Interface mutations in a minibinder designed against the globin domain of flavohemoprotein A

The target was the globin domain of flavohemoprotein A from Dictyostelium discoideum, and the site was a largely nonpolar helical surface with an adjoining loop. Every structure and binding outcome described here was predicted by computation, and none was measured.

Target sequence: SLSQQSISIIKATVPVLQVHGVNITTTFYRNMFKANPQLLNIFNHSNQREGKQQNALANTVLQAAIHIDKLNELNLAPIVHKHVALGVLPEHYPIVGTNLLGAIKEVLQDAATDEILGAWGEAYGVIAQAFIDAEA

Starting 81-residue binder: MSKALRKIVFLIAAAVAANGDNPEIRPLLIDAIKELKKLSSPSDVRQIIEIFEGALRRVIEQGGSRETIELFRELLRILRA

Predicted starting complex, target first:
């Protein structure tokens, strides 16, 4: 579970990331597909069917992070159903995490200390594990 | 105050100025300041107050919305408490 300090860091930074959400999702997808072109078959086909990228995975993680201290109370079923339909596997979540943290680092720039990125990494790990557990 | 904390504080102040009349963002900004205060030493809190006072002055000079001005005042009240 997350420390109170990590929760405080997440809650202090989440509105900054939310107002930059389009930049985060754009950076995330660009970097993820550059480093992991095999994921294009999973995520690019889904984006084409949906027609837009506005409800990208990064925004889903940001919304979960708003409620990080009450994550077990969230209804994950719609998210789980969407991820299963897209073919998202447990092995994809570490790749997503790496690129999400990279996008956060780009948005926060010289404010992205190891402590802040560590808190977001821990939050992502908790969120990702909850998704993996619910999808199993 | 560290350079990183100072940057975060300026980023939050900019978010308040640009989004202070957005009802979906306002509670997140209030919570962010409460959490930032918990994470900060008293001397850092004094510097954060100075930054937010400057940001409020600029918003007033530029004709910012009543809601944005009121949010800055609420955040300063929290920091000063």

The binder's first helix lay against target Val16, Val19, Ile116 and the loop residue Ala111. Its second helix covered target Ser8, Ile9, Lys11, Ala12, Pro15, Gln18 and Ile66. Each variant was made from, and compared with, the best binder so far, termed the incumbent.

As a result of mutating Ala4 to His and Ala32 to Phe, predicted affinity fell sharply. The alanines had rested against target Ala111 and against target Ala12 and Pip-free Pro15, respectively. Rings may not fit where these methyl groups sat, but the complex could not be modelled reliably, and neither mutation was tested alone.

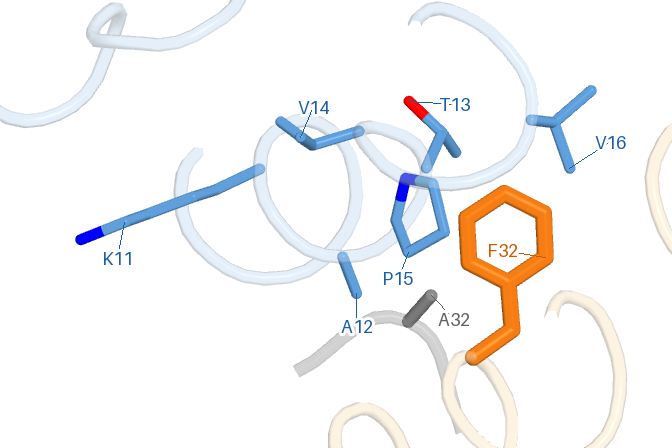
Ala32 to Phe near target Ala12 and Pro15, with the old side chain gray, the new one orange and target residues blue. In every panel, a dashed line is a polar contact in that particular model; the text counts only contacts that most of the models share.

In our computational screen, Lys7 to Ala with Glu35 to Leu was predicted to weaken binding greatly. Binder Lys7 had lain against target Ala111, while Glu35 had hydrogen-bonded to target Ser8 and touched Lys11. Alanine lacks the reach of lysine and leucine cannot make that bond, although no dependable structure was available to show which mattered.

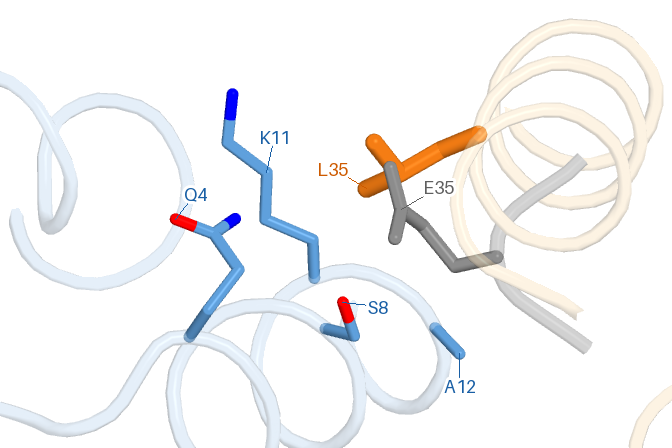
Glu35 to Leu near target Ser8, Lys11 and Ala12.

Next, Leu11 to Trp was examined. Modelled binding was probably diminished by it. The indole kept leucine's contact with target Val16 and also reached Val107 and Leu108. However, binder Ile8, Ile25 and Leu28 lost target Ile116, Val19 and Pro15, respectively, suggesting that its bulk disturbed packing elsewhere.

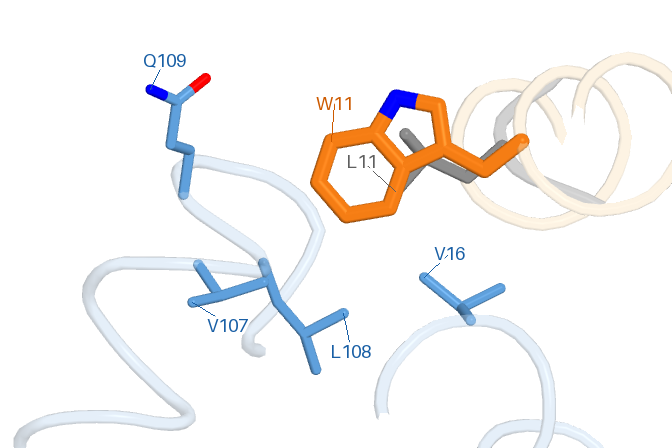
Leu11 to Trp near target Val16, Val107 and Leu108.

With Lys7 to Phe, Leu28 to Glu, Leu29 to Ile and Gln47 to Glu, computed affinity dropped steeply, and the binder's placement became uncertain. Both leucines had covered target Pro15, with Leu28 also meeting Ile66, whereas Gln47 had no steady partner. A carboxylate on this nonpolar patch was one plausible cause, and replacing the lysine beside target Ala111 was another.

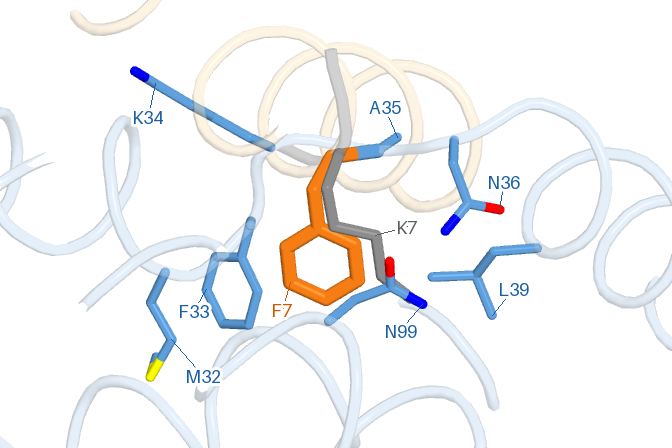
Lys7 to Phe, with the old binder superimposed on the new pose and target Phe33, Lys34 and Asn36 drawn.

Lys3 to Arg with Ala4 to Gly was predicted to strengthen binding, and this variant became the incumbent. Arg3 grazed target Asp110, where lysine had made no lasting contact. Gly4 exchanged alanine's packing against target Ala111 for faint contacts with Asp110, Ala111 and Thr113. Removing the methyl may have eased the fit against the loop, but such light contacts did not clearly explain the gain.

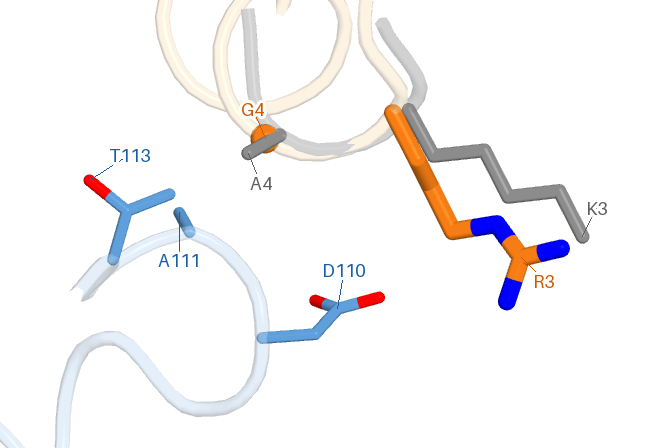
Ala4 to Gly and Lys3 to Arg near target Asp110, Ala111 and Thr113.

Lys7 to Ile, Leu28 to Val, Ala32 to Tyr and Glu35 to Tyr were examined together. Predicted binding was greatly diminished, and no trustworthy arrangement emerged. The tyrosines may have crowded the target helix from Ser8 to Pro15, while the shorter residues at 7 and 28 may have fallen short of target Ala111 and Ile66.

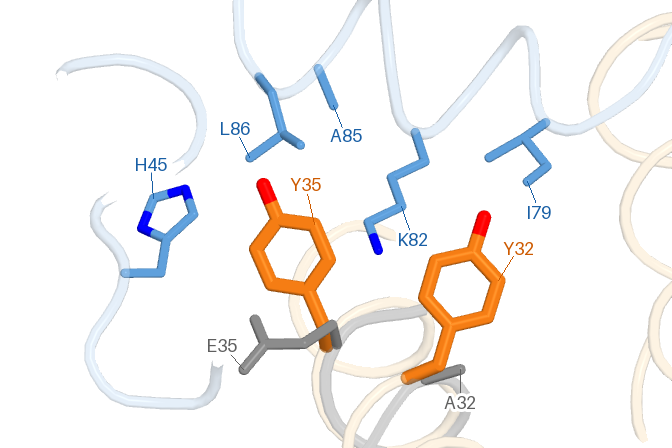
Glu35 to Tyr and Ala32 to Tyr, with the old binder superimposed on the new pose and target His45, Lys82 and Leu86 drawn.

As a result of Leu28 to Ile, expected affinity decreased. Both isomers touched target Pro15 and Ile66, and the only loss was between binder Glu35 and target Ala12. Branching nearer the backbone may have suited this helical position less well.

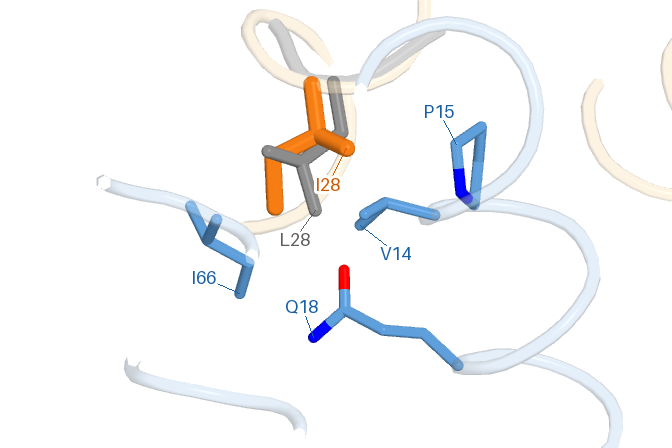
Leu28 to Ile near target Pro15 and Ile66.

In the screen, Ile8 to Phe was predicted to strengthen binding, and it was carried forward. The ring retained target Ala111 and Ile116 and added Thr13 and Val16, while binder Leu11 gained target Ala111. The larger hydrophobic side chain appeared to fill the space between the target's helix and loop.

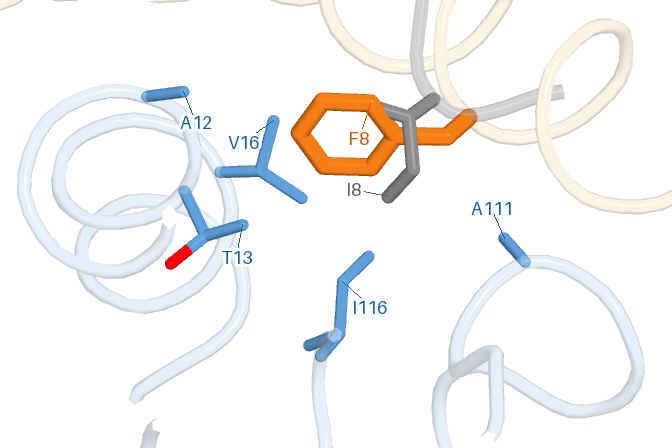
Ile8 to Phe among target Thr13, Val16, Ala111 and Ile116.

The reversions Gly4 to Ala and Phe8 to Ile were examined alongside Glu50 to Arg and Gly54 to Thr. Computed binding was diminished. Position 8 lost target Val16 and Ile116, and binder Lys7 lost the salt bridge to target Asp110 present in the incumbent. Position 4 kept its faint contacts, and positions 50 and 54 had none, making removal of the ring a likely contributor.

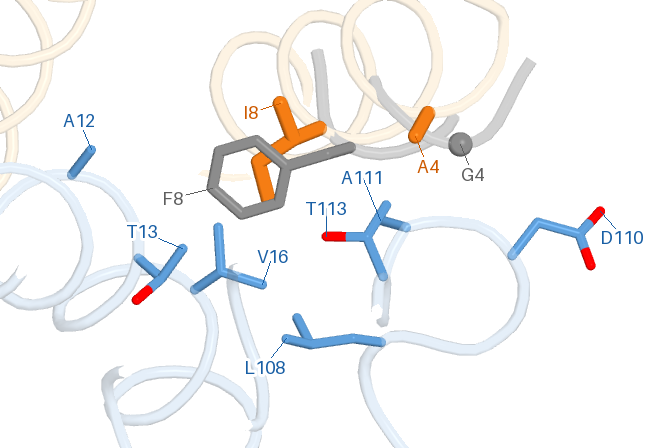
Phe8 to Ile and Gly4 to Ala near target Thr13, Val16, Asp110 and Ala111.

After Phe8 to Tyr, Leu28 to Lys, Leu29 to Phe and Glu35 to Asn, predicted affinity held roughly steady, and the incumbent stayed. Tyr8 preserved the ring's packing and added a hydrogen bond to the backbone of target Ala12. Lys28 still met target Pro15 and Ile66, presumably through its methylenes, Phe29 stayed on Pro15, and Asn35 kept the bond to target Ser8. Loss of the Lys7 salt bridge may have offset any gain.

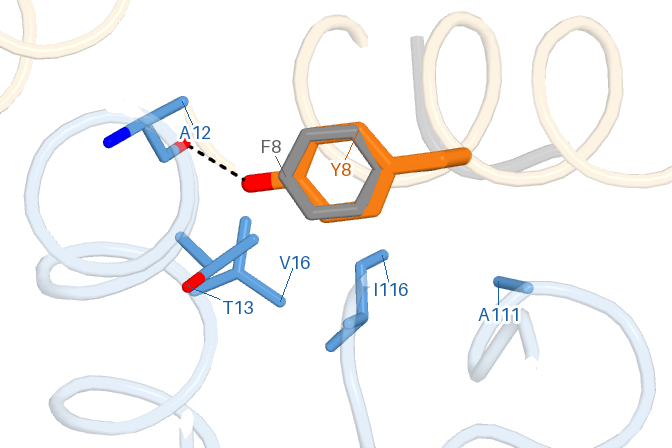
Phe8 to Tyr near target Ala12, Thr13, Val16 and Ile116.

Gly4 to Ser, Ile12 to Leu, Asn19 to Met and Ile25 to Met were predicted to leave binding essentially unchanged. Ser4 hydrogen-bonded to the backbone of target Asp110, Met25 reached target Pro15 as well as Gln18, and positions 12 and 19 kept their partners. In a possible trade, binder Lys7 and Phe8 lost target Asp110 and Ala111, respectively.

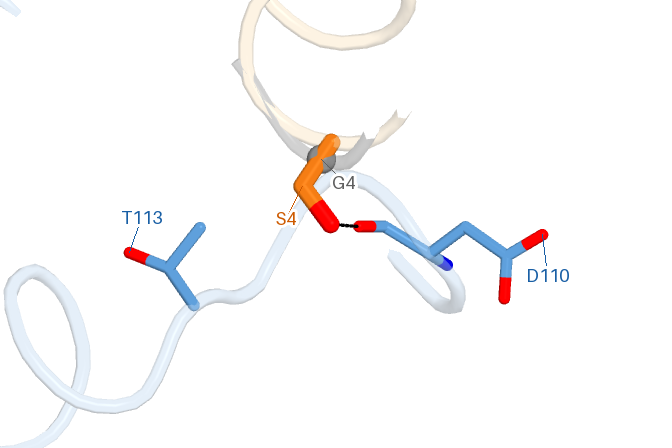
Gly4 to Ser near target Asp110 and Thr113.

Ala18 to Gln was examined with Glu35 to Ala. Modelled binding was slightly diminished. Binder Gln18 found no steady partner. Ala35 still touched target Ser8, Lys11 and Ala12 but could not hydrogen-bond to Ser8, which may explain the small cost.

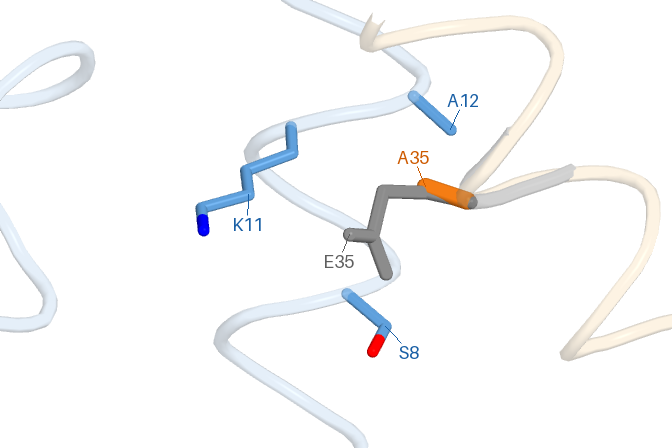
Glu35 to Ala near target Ser8, Lys11 and Ala12.

As a result of combining Ala18 to Gln, Asn19 to Lys, Leu29 to Phe and Glu35 to Ala, predicted affinity increased, giving a new incumbent. Binder Gln18 and Lys19 both settled against target Val19, which Asn19 had only brushed. Phe29 spanned target Pro15 and Gln18, and binder Ile12 and Ala15 gained Pro15 as Leu28 left it. Ala35 touched only target Ser8. Since the mutations at 18 and 35 had been slightly unfavorable by themselves, the gain apparently required Lys19, Phe29 or both, perhaps through broader nonpolar coverage.

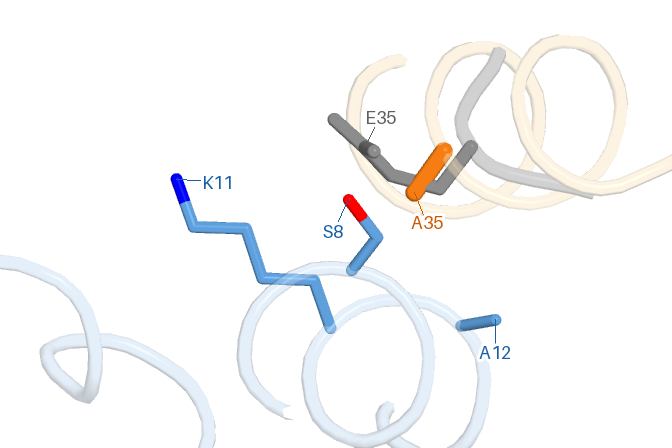
Glu35 to Ala beside target Ser8, Lys11 and Ala12.

Gln18 to Phe with Lys19 to Thr was predicted to weaken binding severely. Thr19 still touched target Val19, but Phe18 made no consistent contact. Binder Leu11 gained a backbone hydrogen bond to target His20, while Lys7 and Phe8 lost target Asp110 and Ala111, suggesting that the first helix had shifted away from the loop.

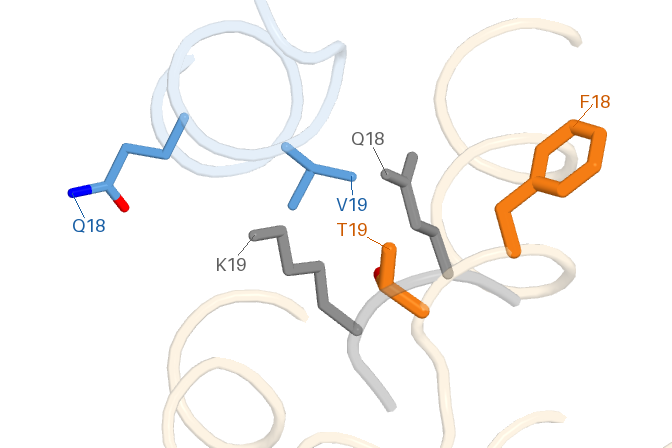
Lys19 to Thr and Gln18 to Phe near the target's Gln18 and Val19.

Ile12 to Phe was examined alone. Expected binding was largely unaffected, and the mutation was not kept. Either side chain rested on target Pro15, so the added bulk found no new partner. Small packing gains by binder Leu28 and Ala35 accompanied loss of the Lys7 salt bridge.

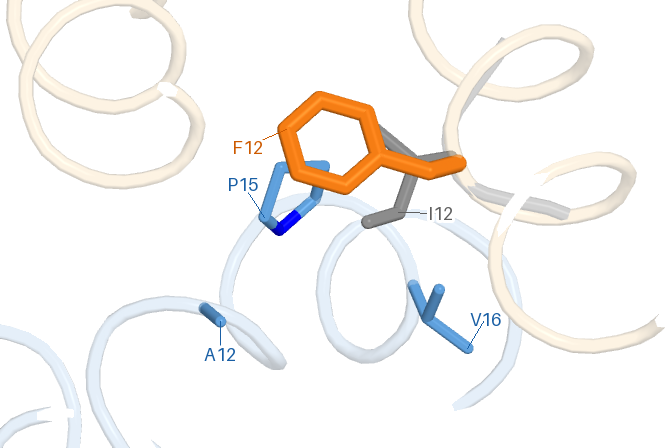
Ile12 to Phe near target Ala12, Pro15 and Val16.

With Leu5 to Lys, Asp31 to Glu, Ala35 to Asn and Gly54 to Glu, computed affinity remained about level. The longer Glu31 formed a salt bridge with target Lys11, and Asn35 restored the hydrogen bond to target Ser8, while positions 5 and 54 stayed peripheral. Binder Lys7 again lost its salt bridge, possibly cancelling these gains.

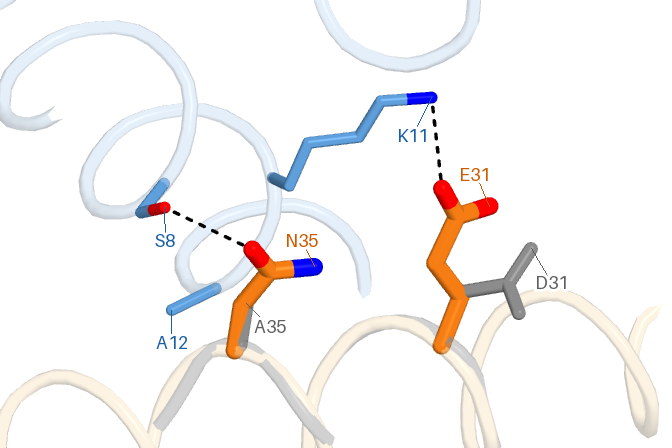
Ala35 to Asn and Asp31 to Glu near target Ser8 and Lys11.

The best design overall carried Lys3 to Arg, Ala4 to Gly, Ile8 to Phe, Ala18 to Gln, Asn19 to Lys, Leu29 to Phe and Glu35 to Ala. It was predicted to bind far better than the starting binder, with a confidently modelled interface.

Final sequence: MSRGLRKFVFLIAAAVAQKGDNPEIRPLFIDAIKALKKLSSPSDVRQIIEIFEGALRRVIEQGGSRETIELFRELLRILRA

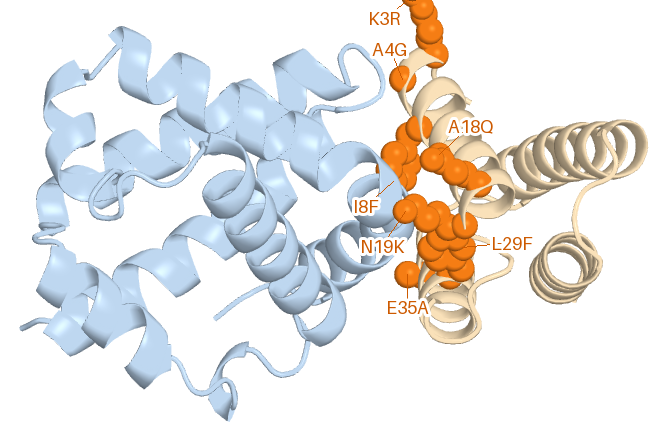
The final complex, with the target pale blue, the binder pale orange and side chains differing from the start as orange spheres.

Overall, the predictions favored nonpolar coverage of target Ala12, Pro15, Val16 and Val19, together with a hold on the loop. On the binder's first helix, this meant an aromatic ring at 8, Lys7 paired with target Asp110, a small residue at 4, probably leucine over tryptophan at 11, and long, flexible side chains at 18 and 19. On the second, it meant leucine over isoleucine at 28, a large hydrophobic residue at 29 and alanine at 32, while position 35 accepted Ala, Asn or Glu. Variants with extra hydrogen bonds showed no net predicted gain. The changes to avoid, each tested only in combination, were rings at 4, 18, 32 or 35, leucine at 35, glutamate at 28, threonine at 19 and nonpolar replacements for Lys7.